Interviewer: The target is an HTH dtxR-type domain-containing protein from Haloferacales.

Target sequence: MADRQRSGTGVDTMSDASSASLPVSPAEGRHLCGLLVLTLADDSPVGTGVLADSLGVSGPTVTETIKTLDEAGLVTYEPYVGVELAPRGERIARDLLWRRCLVQQFFETVDISLDTEQAYRIGRTVPSGELSRLDDQLSRPCDRPCEATDALDCERLVSR

Starting binder: SRSRRERRRERIIRLLRSNIGMLRRMIERLEREGIHSEDEDITYYLHRALHNANRRLLRAVRQ

Folding the sequences together gives this model.
Amino acid sequence: MADRQRSGTGVDTMSDASSASLPVSPAEGRHLCGLLVLTLADDSPVGTGVLADSLGVSGPTVTETIKTLDEAGLVTYEPYVGVELAPRGERIARDLLWRRCLVQQFFETVDISLDTEQAYRIGRTVPSGELSRLDDQLSRPCDRPCEATDALDCERLVSR
Amino acid sequence: SRSRRERRRERIIRLLRSNIGMLRRMIERLEREGIHSEDEDITYYLHRALHNANRRLLRAVRQ
Repeated sequence: MADRQRSGTGVDTMSDASSASLPVSPAEGRHLCGLLVLTLADDSPVGTGVLADSLGVSGPTVTETIKTLDEAGLVTYEPYVGVELAPRGERIARDLLWRRCLVQQFFETVDISLDTEQAYRIGRTVPSGELSRLDDQLSRPCDRPCEATDALDCERLVSR
Repeated sequence: SRSRRERRRERIIRLLRSNIGMLRRMIERLEREGIHSEDEDITYYLHRALHNANRRLLRAVRQ
């Protein structure tokens, strides 16, 4: 029954939907996405110093966030070794990247070029159902969640 | 052919209307939740995107 773009999405019934609650905070999501990109580029485990440099935040901030993610079962953290994504953490990171990619592509269709941080923040606000309809209408939809296996699979993974 | 162009124009109009609806819902959700200082730039880009989409729709309708 769901028709691409024609199923009444122009009649905005989605305005009444509850906000989809994401399982992690904005900062936690940035760490998971950063971890995934670095893992795809250079394998895991990822050093906390490398992650801190990539995210542009202090080492202590990364360590505190990584410990919280470890307690939540989203990463595995070993001091002096580094950080690895757990399966749930990877799924969350890939969903966030899918959202970010779709938002960037959508804004490009209306001549707005977002950087990855802007697209990330907007992507967090959009219910998954709306993103799925957007994914269907774009000429090159990515898989949901993002299934890249190498940093070179998609330029949007490494783009700033 | 003119018939093929008219079908393409109609598709574009439908897509733009759908996209405008999506952008309006994004803005409305952000406004309901309250605008924080860290969200001011994304609010700006949402309104710019809405403006651009409306201009493109107007052009497509007037053809």

Designer: All structures and binding effects discussed here are computed, and none is measured.

Interviewer: The first mutant changes the binder's Arg14 to Asp, Arg25 to Leu and Asp41 to Glu. What happens?

Designer: A large predicted loss, with no reliable pose. Arg14 has no stable contact, but Arg25 and Asp41 form salt bridges with the target's Glu130 and Arg121. Leucine cannot pair with an acid, which may contribute. The starting design remains the running best.

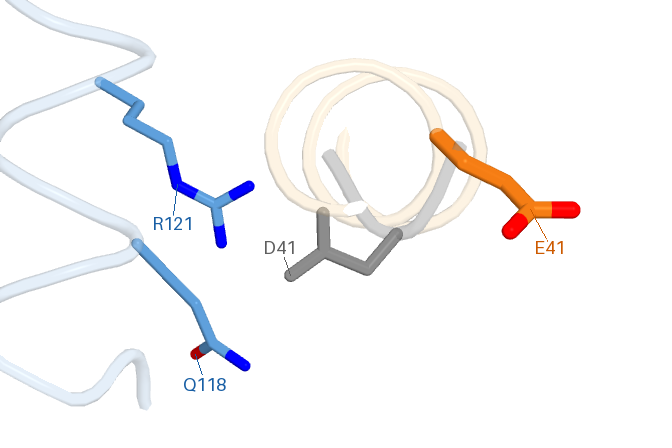
Asp41 to Glu near the target's Gln118 and Arg121, with the old side chain gray, the new one orange and target residues blue. Throughout, dashed lines are the polar contacts of just the one model drawn; a bond that most other predictions lack is treated as absent in the text.

Interviewer: What about Arg25 to Lys with Tyr45 to Arg?

Designer: This is predicted to diminish binding. The pose shifts, and Lys25 touches the target's Glu130 without a salt bridge. Tyr45, in the second helix, covers the target's Ile112, Leu114 and Gln118, whereas arginine reaches only Ile112. Either change could be responsible.

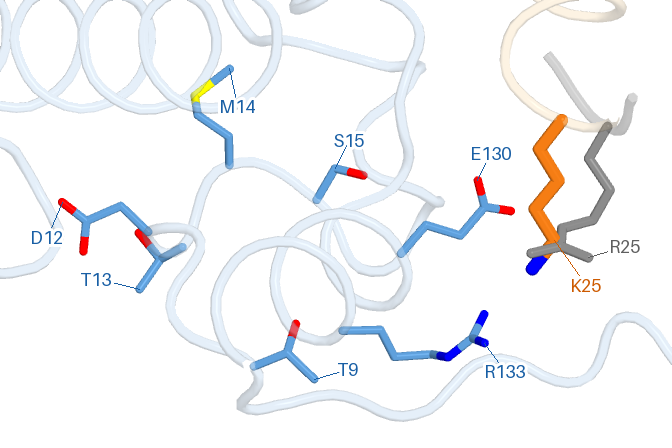
Arg25 to Lys near the target's Glu130 and Arg133.

Interviewer: And Met26 to Gly with Asp41 to Glu?

Designer: The predicted loss is large, and no dependable pose emerges. Met26, in the first helix, rests against the target's Phe106 and Val126. Glycine removes that nonpolar side chain and tends to loosen helices, a plausible cause, though it is not tested alone.

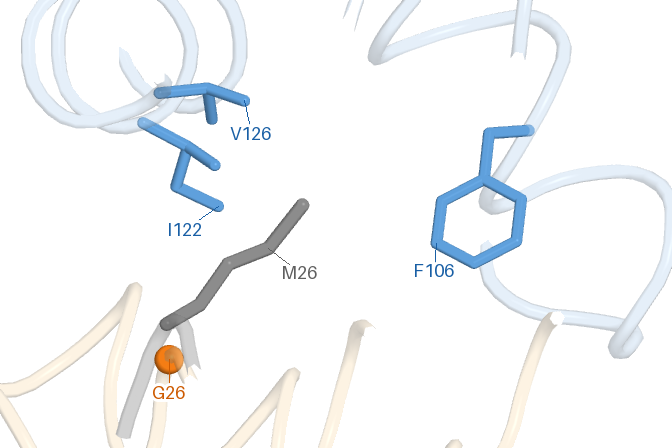
Met26 to Gly near the target's Phe106, Ile122 and Val126.

Interviewer: How do Arg32 to Lys and Glu38 to Asp fare?

Designer: Predicted binding is essentially unchanged, so the running best stays. Neither residue at 32 makes steady contact. Loop position 38 hydrogen-bonds to the target's Arg121 through its backbone, which aspartate does equally well.

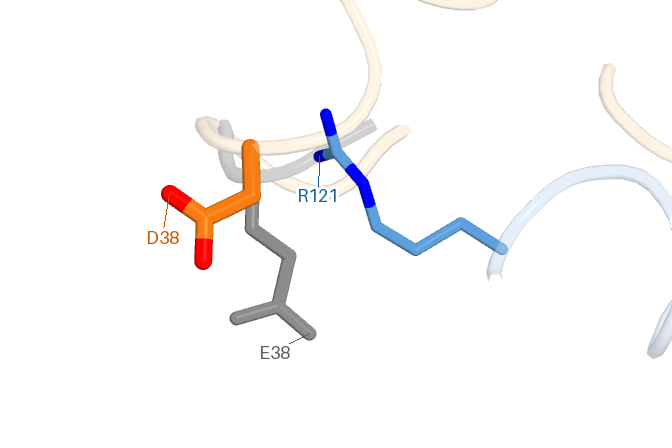
Glu38 to Asp near the target's Arg121.

Interviewer: Next is Leu15 to Ala with Glu33 to Phe.

Designer: That gives a predicted loss. Leu15 lies against the target's Gln137, which alanine only grazes. Glu33 brushes the target's Ser19, and phenylalanine finds no lasting partner. New hydrogen bonds appear elsewhere, while binder Asn52 stops leaning on the target's Val110, so the contacts offer no single explanation.

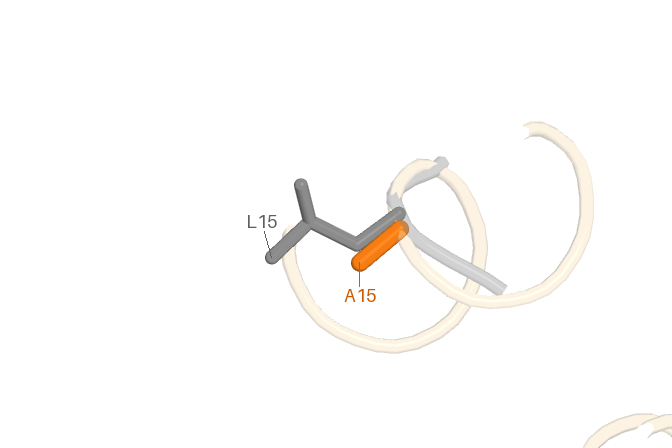
Leu15 to Ala, with no target residue close enough to be drawn.

Interviewer: What comes of Asp41 to Glu with Tyr45 to Ile?

Designer: The pair is predicted to diminish binding sharply, leaving the pose uncertain. Isoleucine branches close to the backbone and may fit poorly where tyrosine meets the target's Ile112 and Leu114. Its effect cannot be separated from lengthening the acid at 41.

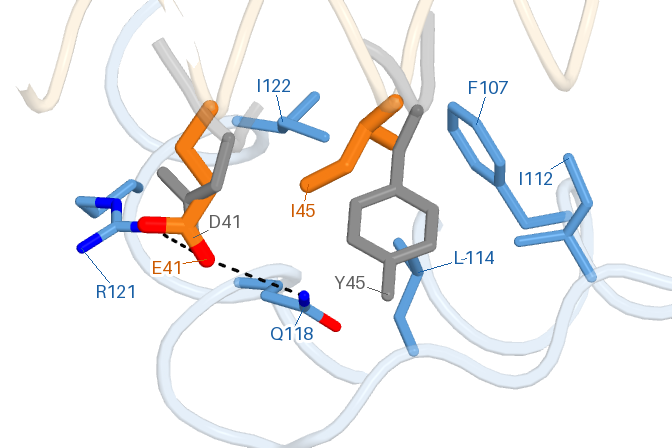
Tyr45 to Ile and Asp41 to Glu near the target's Ile112, Leu114, Gln118 and Arg121.

Interviewer: And Ala49 to Gly with Asn52 to Gln?

Designer: A large predicted loss, without a trustworthy pose. Ala49 sits against the target's Phe107, and Asn52 hydrogen-bonds to the backbone of its Val110. Glycine gives up a methyl group and helix stability, while the longer glutamine may misplace the amide.

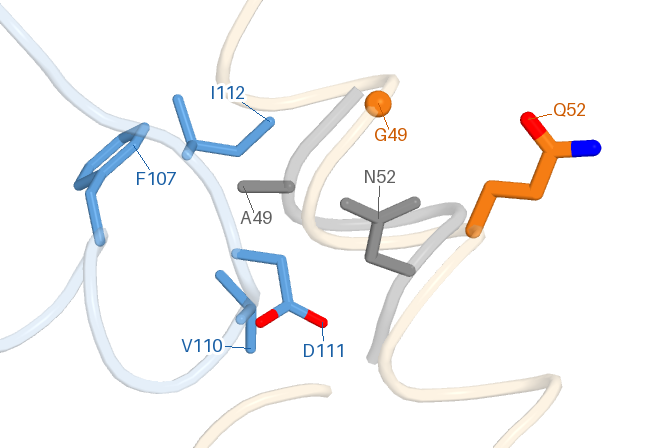
Asn52 to Gln and Ala49 to Gly near the target's Phe107 and Val110.

Interviewer: Suppose we combine Arg25 to Lys, Arg29 to Glu and Leu46 to Met.

Designer: The result is a steep predicted loss. Lys25 keeps the salt bridge to the target's Glu130 this time, and Met46 retains the target's Phe107 while adding Ile122. Glu29, however, loses arginine's hydrogen bond to the backbone of the target's Thr125 and its contact with Pro127. An acid cannot donate that bond, making it the likeliest cause, although binder Glu38 also loses its backbone bond.

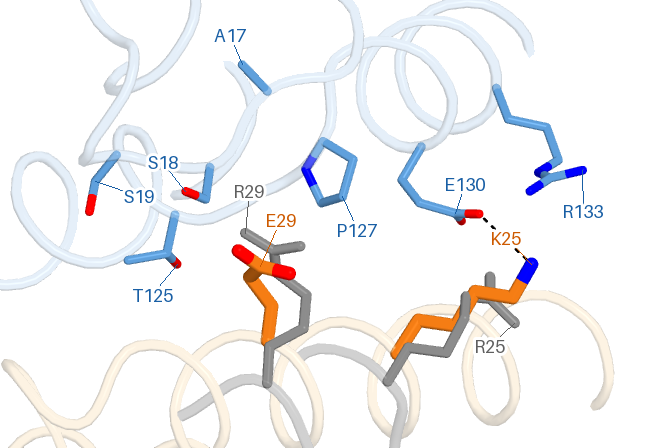
Arg25 to Lys and Arg29 to Glu near the target's Thr125, Pro127, Glu130 and Arg133.

Interviewer: What about Asp41 to Glu, Ile42 to Val and Leu46 to Tyr?

Designer: Together they are predicted to diminish binding greatly, and the pose is unresolved. Ile42 nestles against the target's Arg121 and Ile122, and Leu46 against its Phe107. Valine may underfill the first space, and tyrosine may crowd the second.

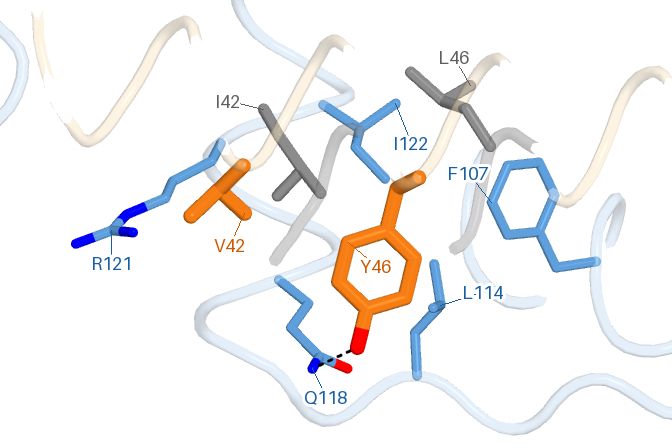
Leu46 to Tyr and Ile42 to Val near the target's Phe107, Arg121 and Ile122.

Interviewer: Now Arg25 to Pro, Met26 to Phe and Arg29 to His.

Designer: A large predicted loss, with no convincing pose. All three normally hold the first helix to the target, around its Glu130, Val126 and Thr125. Proline both removes a salt bridge and disrupts helices, so this says little about the other two substitutions.

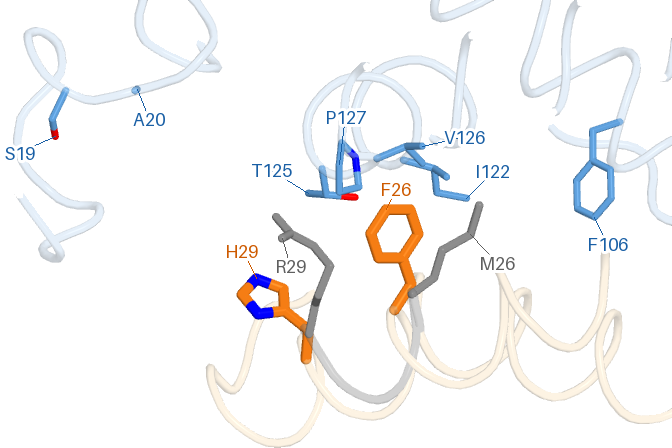
Met26 to Phe and Arg29 to His near the target's Phe106, Thr125, Val126 and Pro127.

Interviewer: How about Leu23 to Asn, Ile42 to Tyr and Arg48 to His?

Designer: Binding is predicted to diminish heavily, and the binder finds no clear placement. Leu23 touches the target's Phe106 and Phe107, a greasy surface ill suited to asparagine. Tyrosine may be too bulky at 42, and histidine may miss Arg48's contact with the target's Ile112.

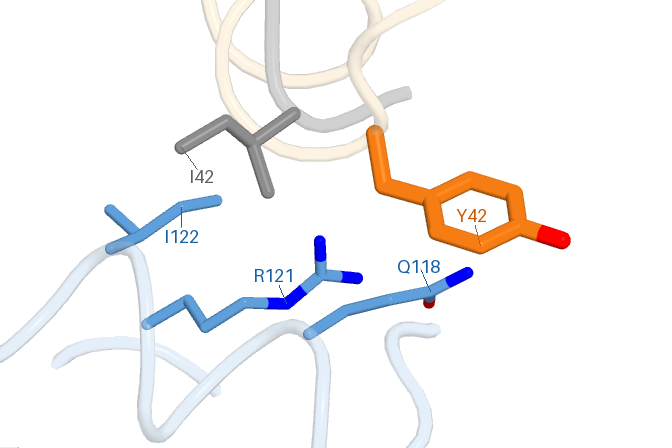
Ile42 to Tyr near the target's Gln118, Arg121 and Ile122.

Interviewer: And Arg29 to Asn with Asp41 to Lys?

Designer: The predicted loss is large, and no pose is credible. Lysine puts a positive charge where aspartate pairs with the target's positive Arg121, suggesting repulsion. Asparagine may also be too short to reach the backbone of the target's Thr125.

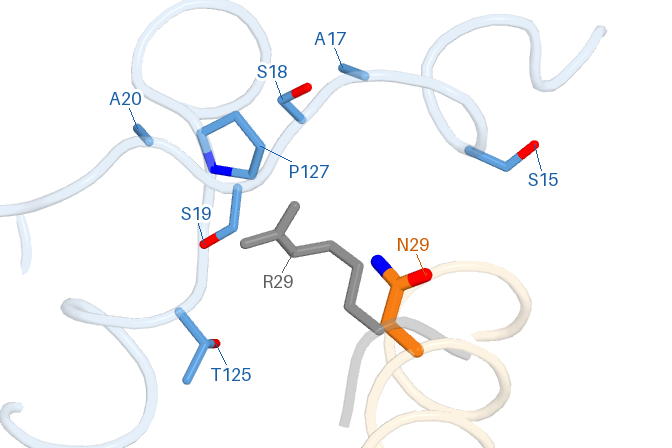
Arg29 to Asn near the target's Thr125 and Pro127.

Interviewer: What do Tyr45 to Leu and Ala60 to Val do?

Designer: They are predicted to boost binding, and this mutant becomes the running best. Leu45 keeps the target's Leu114 and Gln118 but gives up Ile112, and binder Leu46 loses the target's Phe107. Position 60 makes no steady contact either way. Leucine favors helices, which might help, but the contacts do not explain the gain.

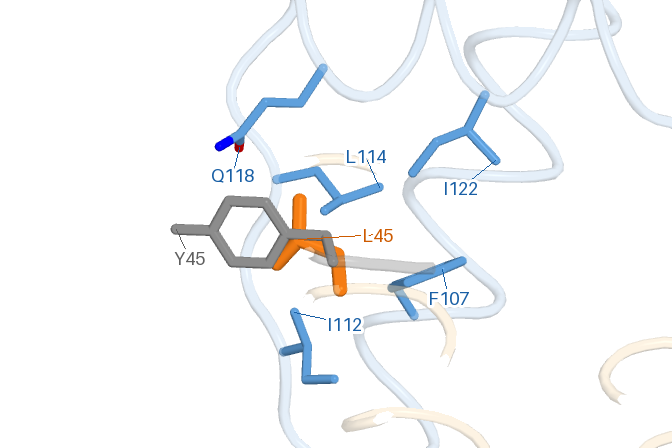
Tyr45 to Leu near the target's Ile112, Leu114 and Gln118.

Interviewer: From there, what about Asp41 to Tyr, Ile42 to Met and Leu45 to Lys?

Designer: A large predicted loss, with no settled pose. Tyrosine cannot keep the salt bridge to the target's Arg121, methionine reshapes the contact with its Ile122, and lysine brings positive charge beside its Leu114. Any of these could contribute.

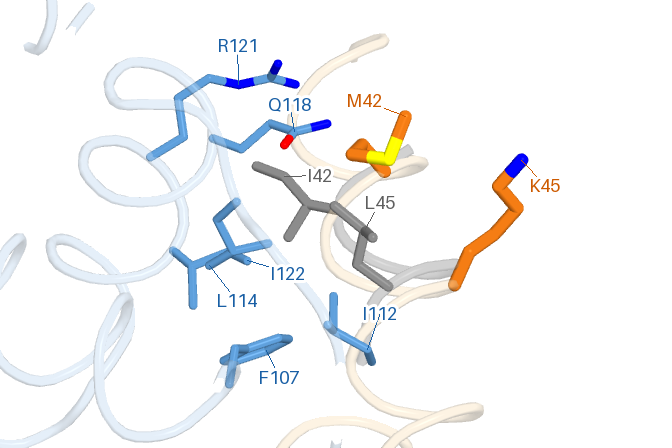
Leu45 to Lys and Ile42 to Met near the target's Leu114, Gln118, Arg121 and Ile122.

Interviewer: Next come Leu15 to Ile, Met22 to Phe and Leu45 to Glu.

Designer: That is a predicted gain, and all three enter the running best. Phe22 keeps methionine's contacts with the target's Phe106, Glu130 and Leu134 and adds Val126, so the ring plausibly fills this largely nonpolar patch better. Ile15 only skims the target's Gln137, and Glu45 retains just its Leu114, while binder Asp41 gains a hydrogen bond to the target's Gln118. No substitution earns the credit alone.

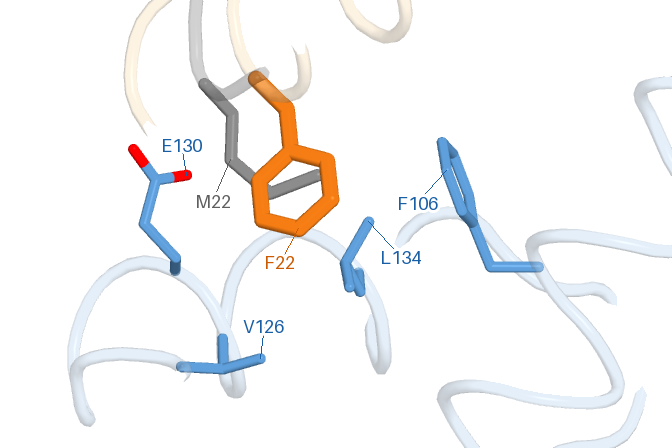
Met22 to Phe near the target's Phe106, Val126, Glu130 and Leu134.

Interviewer: And Asn19 to Ile with Glu45 to Leu?

Designer: These are predicted to diminish binding substantially. Ile19 touches the target's Phe106 and Val110 but cannot make asparagine's hydrogen bond to its Gln137. Leu45 regains the target's Gln118 as binder Asp41 and Ile42 lose it. Since leucine has served at 45 before, suspicion falls on position 19.

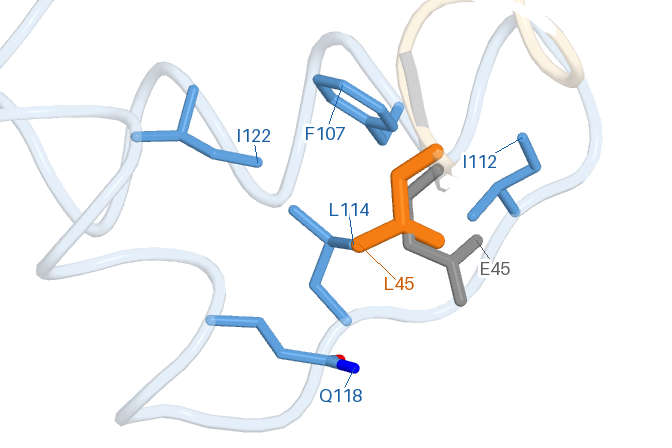
Glu45 to Leu near the target's Leu114 and Gln118.

Interviewer: What about Ser37 to Lys, Asp41 to Glu and Glu45 to Leu?

Designer: This brings a predicted gain and becomes the running best. Glu41 keeps the salt bridge to the target's Arg121 and the hydrogen bond to its Gln118, and now also lies against Gln118, as does Leu45. That may offset the contacts lost by binder Glu38 and Ile42. Position 37, in the loop, has no steady partner before or after. Glu41 appears in several earlier losses, so those may reflect its accompanying substitutions or the surrounding sequence.

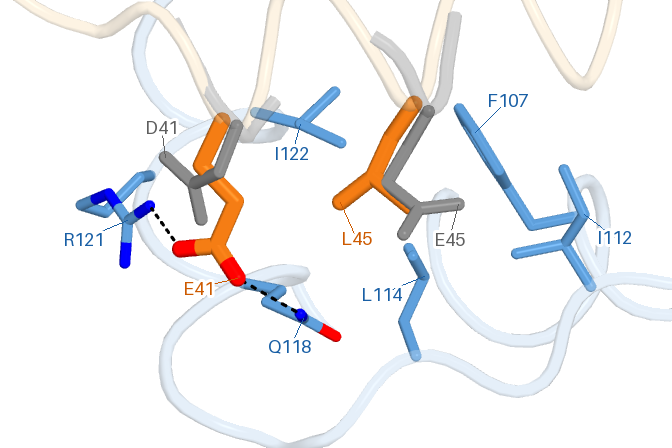
Glu45 to Leu and Asp41 to Glu near the target's Leu114, Gln118 and Arg121.

Interviewer: How do Leu23 to Met, Arg29 to Thr and Ile35 to His fare?

Designer: The predicted loss is large. Met23 still meets the target's Phe106, while His35 loses isoleucine's faint contacts. Thr29 touches the target's Thr125 but lacks the backbone hydrogen bond and the Pro127 contact. The pose shifts, and binder Glu41 lets go of the target's Gln118. Every mutant replacing Arg29 fares badly, suggesting it matters, though it never changes alone.

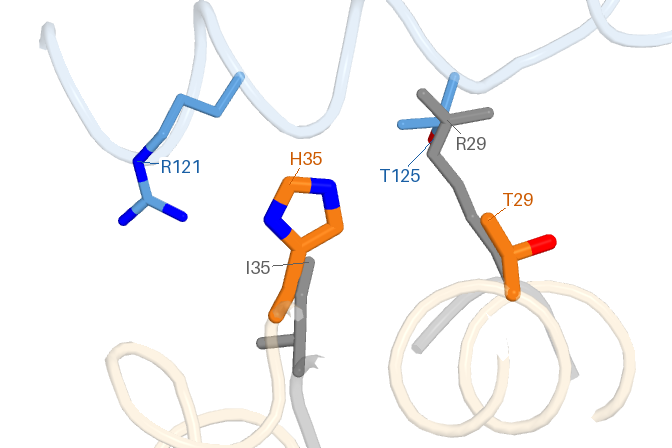
Arg29 to Thr and Ile35 to His near the target's Arg121 and Thr125.

Interviewer: Which design comes out best overall?

Designer: The one carrying Leu15 to Ile, Met22 to Phe, Ser37 to Lys, Asp41 to Glu, Tyr45 to Leu and Ala60 to Val. It shows a large predicted gain over the start, with a confidently modelled interface.

Final sequence: SRSRRERRRERIIRILRSNIGFLRRMIERLEREGIHKEDEEITYLLHRALHNANRRLLRVVRQ

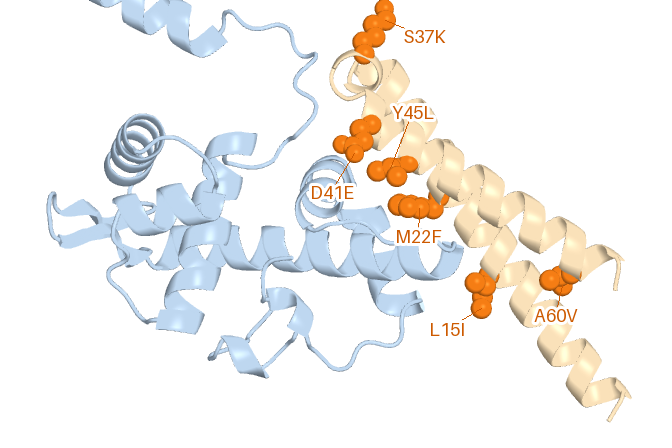
The final complex, with the target pale blue, the binder pale orange and side chains that differ from the start as orange spheres.

Interviewer: What does this target want from a binder?

Designer: The predictions favor two helices with a nonpolar center and polar anchors. Binder Phe22, Leu23 and Met26 cover the target's Phe106, Val126 and Leu134. Binder Ile42, Leu45, Leu46 and small Ala49 meet the target's Ile122, Leu114 and Phe107, although position 45 also accepts glutamate.

Around that center, they favor a positive residue at binder position 25 for the target's Glu130, an acid at 41 for its Arg121, and arginine at 29 for the backbone of its Thr125. Asparagines at 19 and 52 bond to the target's Gln137 and Val110 backbone.

They disfavor glycine or proline in the contacting helices, positive charge at 41 or 45, tyrosine at 42 or 46, and removing those hydrogen bonds. Because the substitutions come in groups, each preference remains an inference.